# Substitutions in a nanobody against integration host factor subunit alpha

Our starting design is a 115-residue nanobody that sits against a helix and the adjoining loop of its target, putative integration host factor subunit alpha. Every structure and binding outcome here is a computed prediction, with nothing measured in the laboratory.

Target: MTKKEFIELYFRKGKFSTKTEAEKAMTSFLETLEEVALLNENILFSGFGKFEVVEKAERLGRNPKTGEEVRIPAKKSMKFKPGKSLDEKLNN

Starting design: QVQLVESGGALVQPGGSLRLSCAASGFTGPIKAMRWYRQAPGKEREWVAGMIAYTGRTSYEDSVKGRFTISRDDARNTVYLQMNSLKPEDTAVYYCNVVSDGSYWGQGTQVTVSS

Here is the predicted structure of the unmutated complex.
Amino acid sequence: MTKKEFIELYFRKGKFSTKTEAEKAMTSFLETLEEVALLNENILFSGFGKFEVVEKAERLGRNPKTGEEVRIPAKKSMKFKPGKSLDEKLNN
Amino acid sequence: QVQLVESGGALVQPGGSLRLSCAASGFTGPIKAMRWYRQAPGKEREWVAGMIAYTGRTSYEDSVKGRFTISRDDARNTVYLQMNSLKPEDTAVYYCNVVSDGSYWGQGTQVTVSS
């Protein structure tokens, strides 16, 4: 599914006058999620799931070709954890 | 060109206070967030505090909550970190971070808390 196809579905679900209005609303929602992540916070949408920032600590690994010890830098990722309701719908 | 310059780092005794400043310049787009990070010797850089530019909403790492306060002065394009009740474990290089069209970092200012 493309972004354009998703906006078409969103437009049909919402009470938008135009597809441009629906696109702006979706963009504002994504920007709001970005801001929550930039504060290192999470957001739970009850009945759907949780968006949170997780961090993998710096750790030591090995180069598989040389066997040399290497540093794997710390990394932040945003993760989505489905809620129970969504998980149940996907599985039955 | 984007520049972030931190200042205010010093040597202080435990229980003391410091105010860090981050002077921002050269941004052509809207600033989305302002954040403070720190890095102690031999440790990873860690997030300390953040503020959303549009709303002014703030958030803090648990170990500094109630002791540190992030603030800003829009007229001077400056972000502050007020640090109270300082502990030896607060010893680190403190970095200013600003998110706009990308993520920008200052060079850091040293804070040392020692008796």

Numbering runs sequentially along each chain, without an antibody scheme. The binder's Ala33, Arg35 and Val99 gather around target Leu38, while its Trp47, Ile52, Arg57 and Ser59 cover target Leu39. On either side, binder Lys32 forms a salt bridge with target Glu34, and binder Arg57 with target Glu41. Each trial alters the parent, meaning the best design so far, and is judged against it.

## Glycine 102 to serine

Does glycine 102 to serine make this nanobody a weaker binder? No, predicted binding is about the same, and the parent stays. Neither residue keeps hold of the target from this CDR3 position. Elsewhere, binder Glu44 loses its packing and hydrogen bond with target Glu58, at no evident cost.

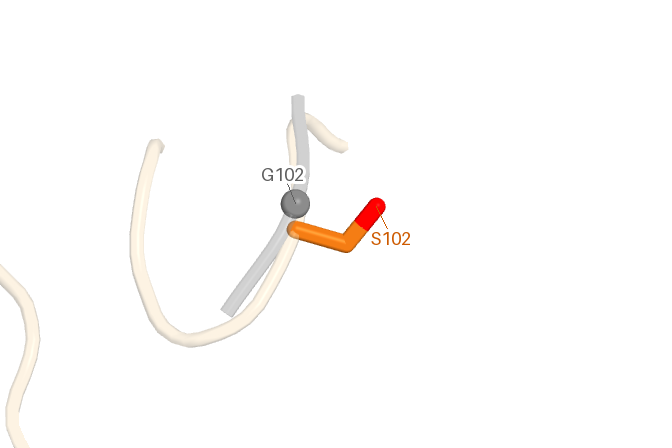
Glycine 102 to serine, with the old residue gray and the new orange; target residues, otherwise blue, are too distant to appear. Throughout, dashed lines are the polar contacts of just the one model drawn; some don't hold up in repeat predictions, and the text doesn't count them.

## Threonine 58 to arginine

Which direction does affinity move with threonine 58 to arginine? By prediction it stays put, and so does the parent. The CDR2 threonine only grazes target Glu41, and arginine finds no lasting partner despite that nearby negative charge.

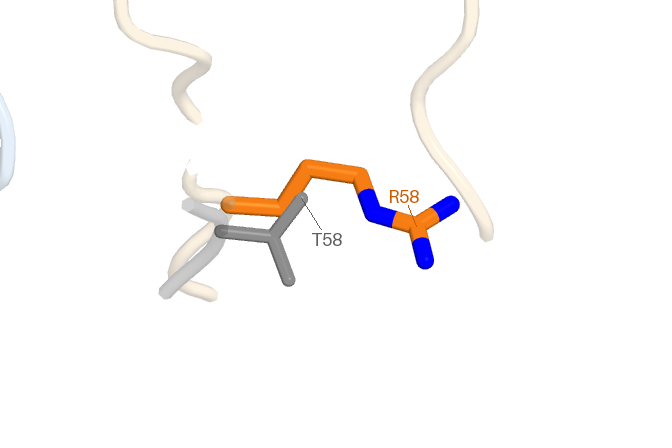
Threonine 58 to arginine, with no target residue near enough to draw.

## Alanine 33 to tryptophan and methionine 51 to valine

If you try alanine 33 to tryptophan with methionine 51 to valine, what do you anticipate? The prediction is a decline, so both are dropped. In the parent, Ala33 rests on target Leu38 and Met51 brushes target Leu39; the variant cannot be placed reliably. Tryptophan may be too bulky, but we cannot separate the two substitutions.

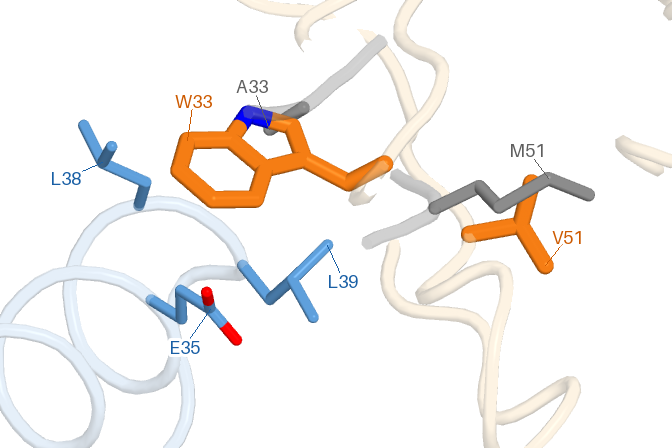
Alanine 33 to tryptophan and methionine 51 to valine, beside target Glu35, Leu38 and Leu39.

## Serine 59 to lysine

Does serine 59 to lysine do anything to binding at all? Not really: it is computed to be neutral and is not kept. Both residues lie against target Leu39 and Glu41, and a salt bridge replaces serine's hydrogen bond to Glu41. Exchanging one polar link for another apparently gains little.

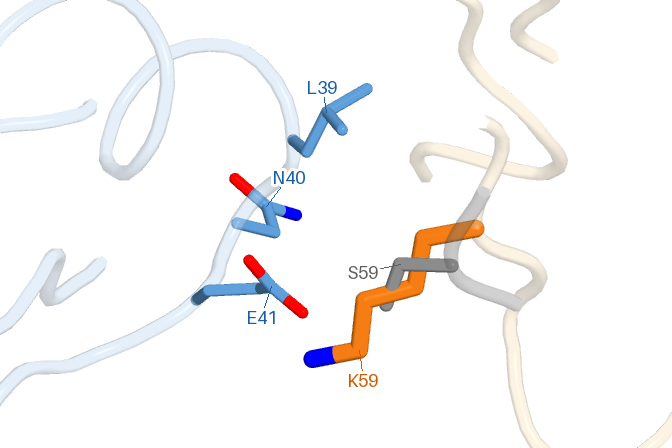
Serine 59 to lysine, with target Leu39, Asn40 and Glu41.

## Isoleucine 52 to phenylalanine

Does isoleucine 52 to phenylalanine weaken the binder? Yes, predicted binding is weaker, so isoleucine stays. It presses from CDR2 against target Glu35 and Leu39, whereas the variant's position on the target is uncertain. Perhaps a wholly nonpolar ring suits this partly acidic spot poorly, though no contacts confirm it.

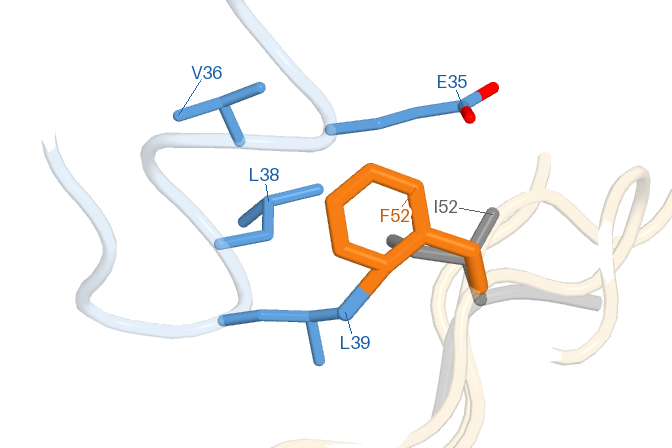
Isoleucine 52 to phenylalanine, near target Glu35, Val36, Leu38 and Leu39.

## Arginine 35 to phenylalanine and methionine 51 to tyrosine

Which way does affinity go with arginine 35 to phenylalanine plus methionine 51 to tyrosine? Downward, as modelled, and we keep neither. Binder Arg35 leans on target Leu38, and binder Met51 just reaches target Leu39. With both rings present, no dependable complex emerges, and either could be responsible.

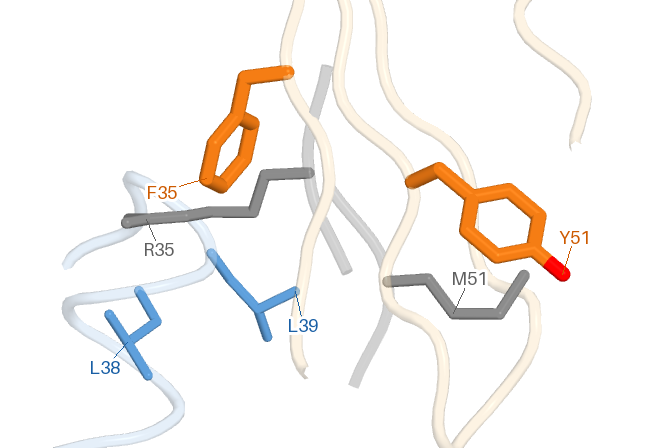
Arginine 35 to phenylalanine and methionine 51 to tyrosine, with target Leu38 and Leu39.

## Serine 59 to glutamate

What would you expect from serine 59 to glutamate? Essentially no change is predicted, and the parent stands. Glutamate still meets target Leu39 and Glu41, but puts a like charge beside Glu41 where serine offers a hydrogen bond. Binder Arg35 gains a hydrogen bond to the backbone of target Leu38, which may compensate. Since lysine is also neutral in effect, charge at 59 seems to matter little.

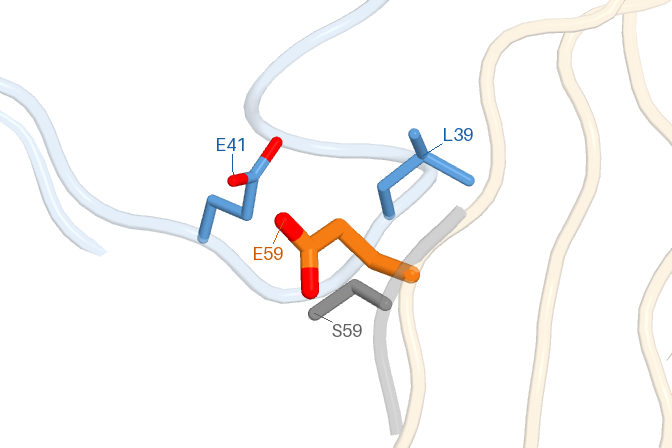
Serine 59 to glutamate, beside target Leu39 and Glu41.

## Lysine 32 to histidine

Does lysine 32 to histidine affect binding at all? Yes, it weakens predicted binding and is discarded. The CDR1 lysine pairs with target Glu34, while the histidine variant has no trustworthy placement. Histidine is shorter and mostly uncharged, so losing that salt bridge is a plausible cause.

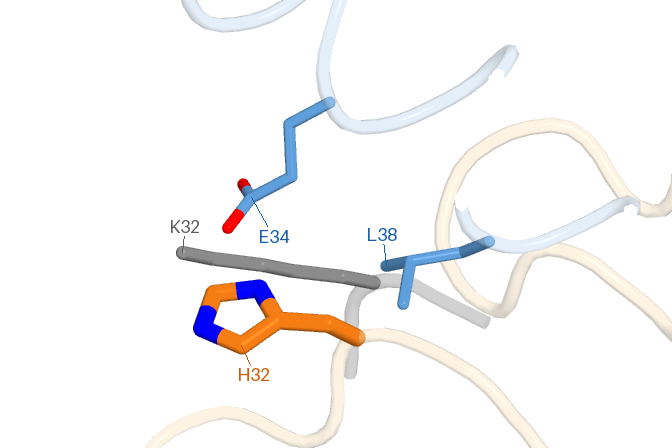
Lysine 32 to histidine, with target Glu34 and Leu38.

## Lysine 32 to arginine and serine 59 to asparagine

Do lysine 32 to arginine and serine 59 to asparagine together make a weaker binder? No, a stronger one by prediction, and it becomes the parent. Binder Arg32 preserves the salt bridge with target Glu34. Binder Asn59 still touches target Glu41, but hydrogen bonds to the backbone of target Leu39 instead. That bond might seat the loop more precisely, although neither substitution can take the credit alone.

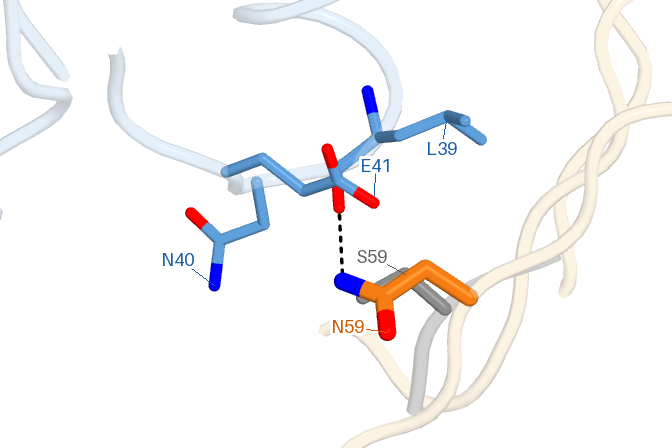
Serine 59 to asparagine, with target Leu39, Asn40 and Glu41.

## Isoleucine 52 to asparagine

Where does affinity move with isoleucine 52 to asparagine? Nowhere much in the prediction, so the parent is retained. Isoleucine's packing against target Glu35 and Leu39 fades to a light touch, and binder Arg57 leaves Leu39. A new hydrogen bond from binder Arg35 to the backbone of target Leu38 may offset those losses.

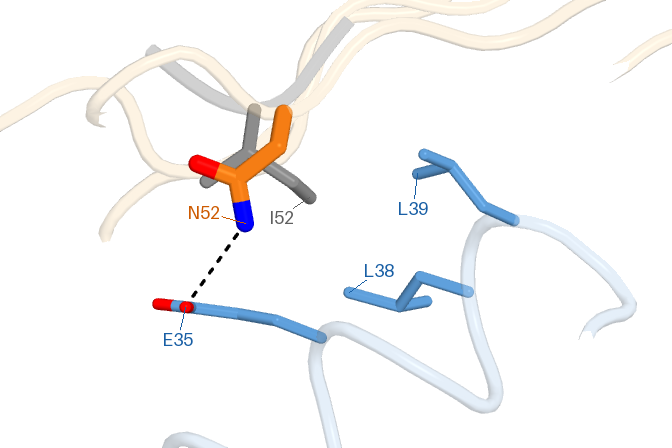
Isoleucine 52 to asparagine, near target Glu35, Leu38 and Leu39.

## Alanine 33 to leucine

Suppose you try alanine 33 to leucine: what follows? Predicted binding improves, and leucine is carried forward. In this parent, alanine scarcely reaches target Leu38, whereas leucine nestles against target Glu35, Leu38 and Leu39. A medium-sized hydrophobic side chain probably fills space that alanine leaves empty.

The neighbors adjust too. Binder Arg32 gains packing on target Glu35, and binder Arg35 bonds to the Leu38 backbone, while the binder's Glu44, Trp47 and Ile52 give up some packing.

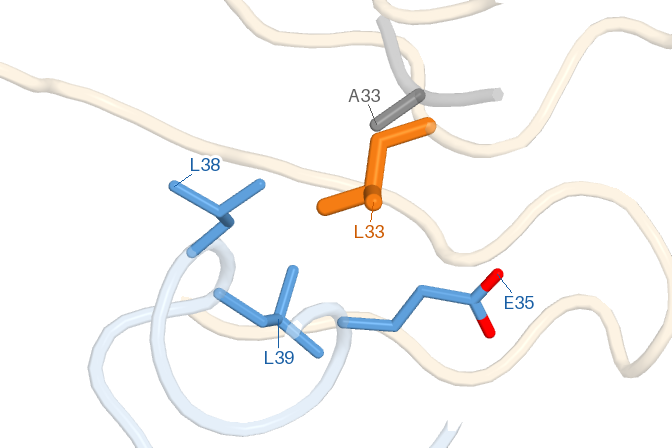
Alanine 33 to leucine, with target Glu35, Leu38 and Leu39.

## Arginine 35 to glutamine

Does arginine 35 to glutamine make any difference? Not really; modelled binding holds level, and arginine stays. Glutamine merely skims target Leu38, losing the backbone hydrogen bond, and binder Trp47 takes over from Leu33 against target Leu39. That hydrogen bond therefore looks dispensable.

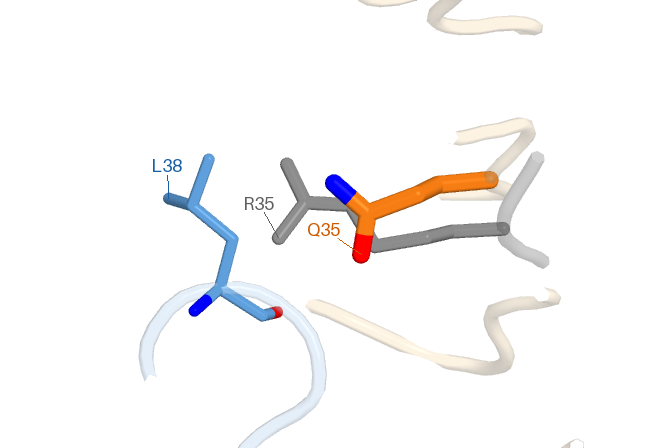
Arginine 35 to glutamine, beside target Leu38.

## Tyrosine 54 to valine and asparagine 59 to leucine

Is the binder weaker with tyrosine 54 to valine and asparagine 59 to leucine? Yes, it is predicted to be far weaker, and both are rejected. In the parent, Tyr54 has no persistent target contact, while Asn59 hydrogen bonds to the backbone of target Leu39 and Asn40. Leucine's side chain cannot do that, a possible explanation. But the variant yields no reliable arrangement, and valine could also disturb CDR2.

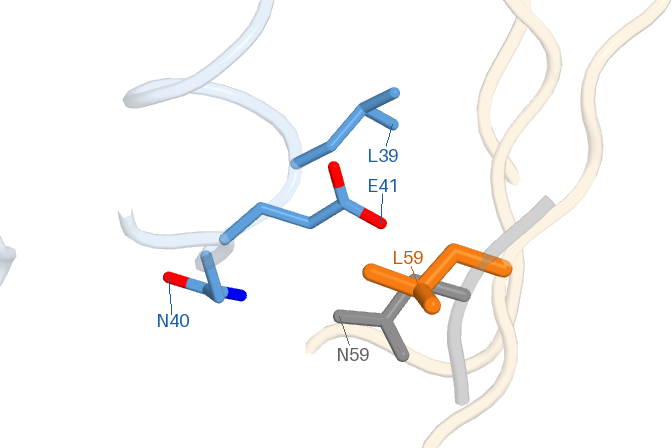
Asparagine 59 to leucine, with target Leu39, Asn40 and Glu41.

## Arginine 32 to tyrosine and glycine 50 to arginine

Which direction does affinity take with arginine 32 to tyrosine and glycine 50 to arginine? Steeply downward, as computed, so the parent remains. Tyrosine cannot reproduce arginine's salt bridges with target Glu34 and Glu35, and a long side chain at 50 may crowd target Leu39, which glycine lightly touches. How this variant sits is unclear, so both explanations are conjecture.

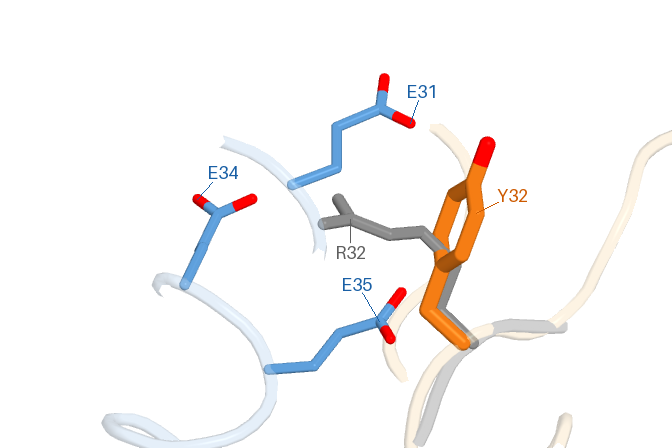
Arginine 32 to tyrosine, laid onto the parent's pose, with target Glu31, Glu34 and Glu35.

## Arginine 57 to leucine

What outcome do you anticipate for arginine 57 to leucine? Predicted binding hardly changes, and we keep the parent. Leucine maintains contact with target Leu39 but forfeits the salt bridge to target Glu41, and binder Val99 slips off target Leu38. This bridge appears to contribute little.

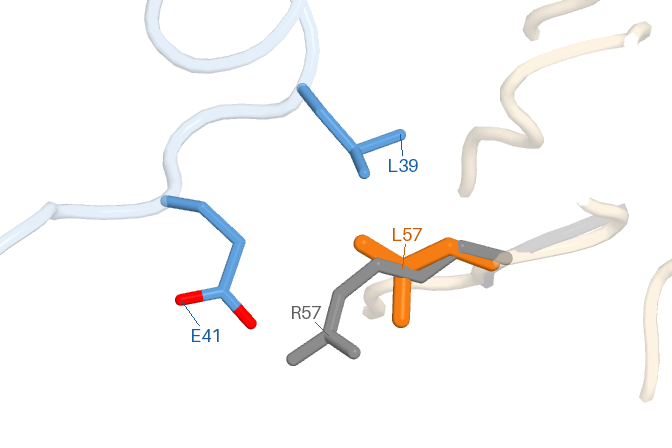
Arginine 57 to leucine, beside target Leu39 and Glu41.

## Isoleucine 52 to tyrosine

Does isoleucine 52 to tyrosine do anything to binding? Yes, it strengthens predicted binding and is adopted. Isoleucine here meets only target Leu39; tyrosine spreads across target Glu35, Val36, Leu39 and Glu41 and hydrogen bonds to Glu41. Its hydroxyl may explain why it fares better than phenylalanine, but the parents differ, so the comparison is imperfect.

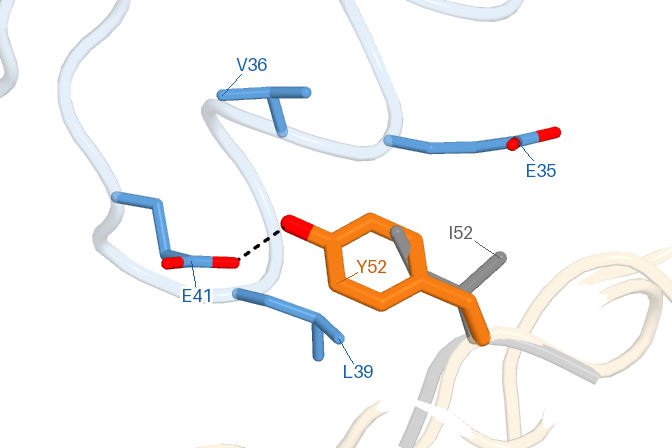
Isoleucine 52 to tyrosine, with target Glu35, Val36, Leu39 and Glu41.

## What this target wants

The best design carries Arg32, Leu33, Tyr52 and Asn59. It is predicted to bind far better than the start, with moderate confidence in the modelled interface.

Final design: QVQLVESGGALVQPGGSLRLSCAASGFTGPIRLMRWYRQAPGKEREWVAGMYAYTGRTNYEDSVKGRFTISRDDARNTVYLQMNSLKPEDTAVYYCNVVSDGSYWGQGTQVTVSS

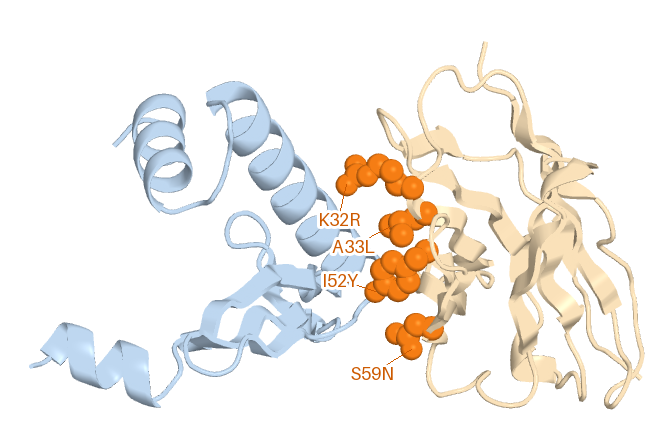
The whole final complex, target pale blue and binder pale orange, with side chains that differ from the start as orange spheres.

The predictions favor covering target Leu38 and Leu39 while supplying polar partners for the surrounding glutamates. In the binder's CDR1, that means a long, positive side chain at 32 for target Glu34 and Glu35, and leucine at 33 for the hydrophobic patch. In CDR2, it means tyrosine at 52 to pack and bond to target Glu41, and a polar residue at 59, where asparagine reaches the target backbone, though its benefit appears only alongside Arg32.

Binder positions 35 and 57 tolerate glutamine and leucine respectively, and the substitutions at 58 and 102 offer nothing evident. The predictions disfavor histidine at 32 and, in the starting design, phenylalanine at 52. They also disfavor the pairs Trp33 with Val51 and Phe35 with Tyr51, and most strongly Val54 with Leu59 and Tyr32 with Arg50.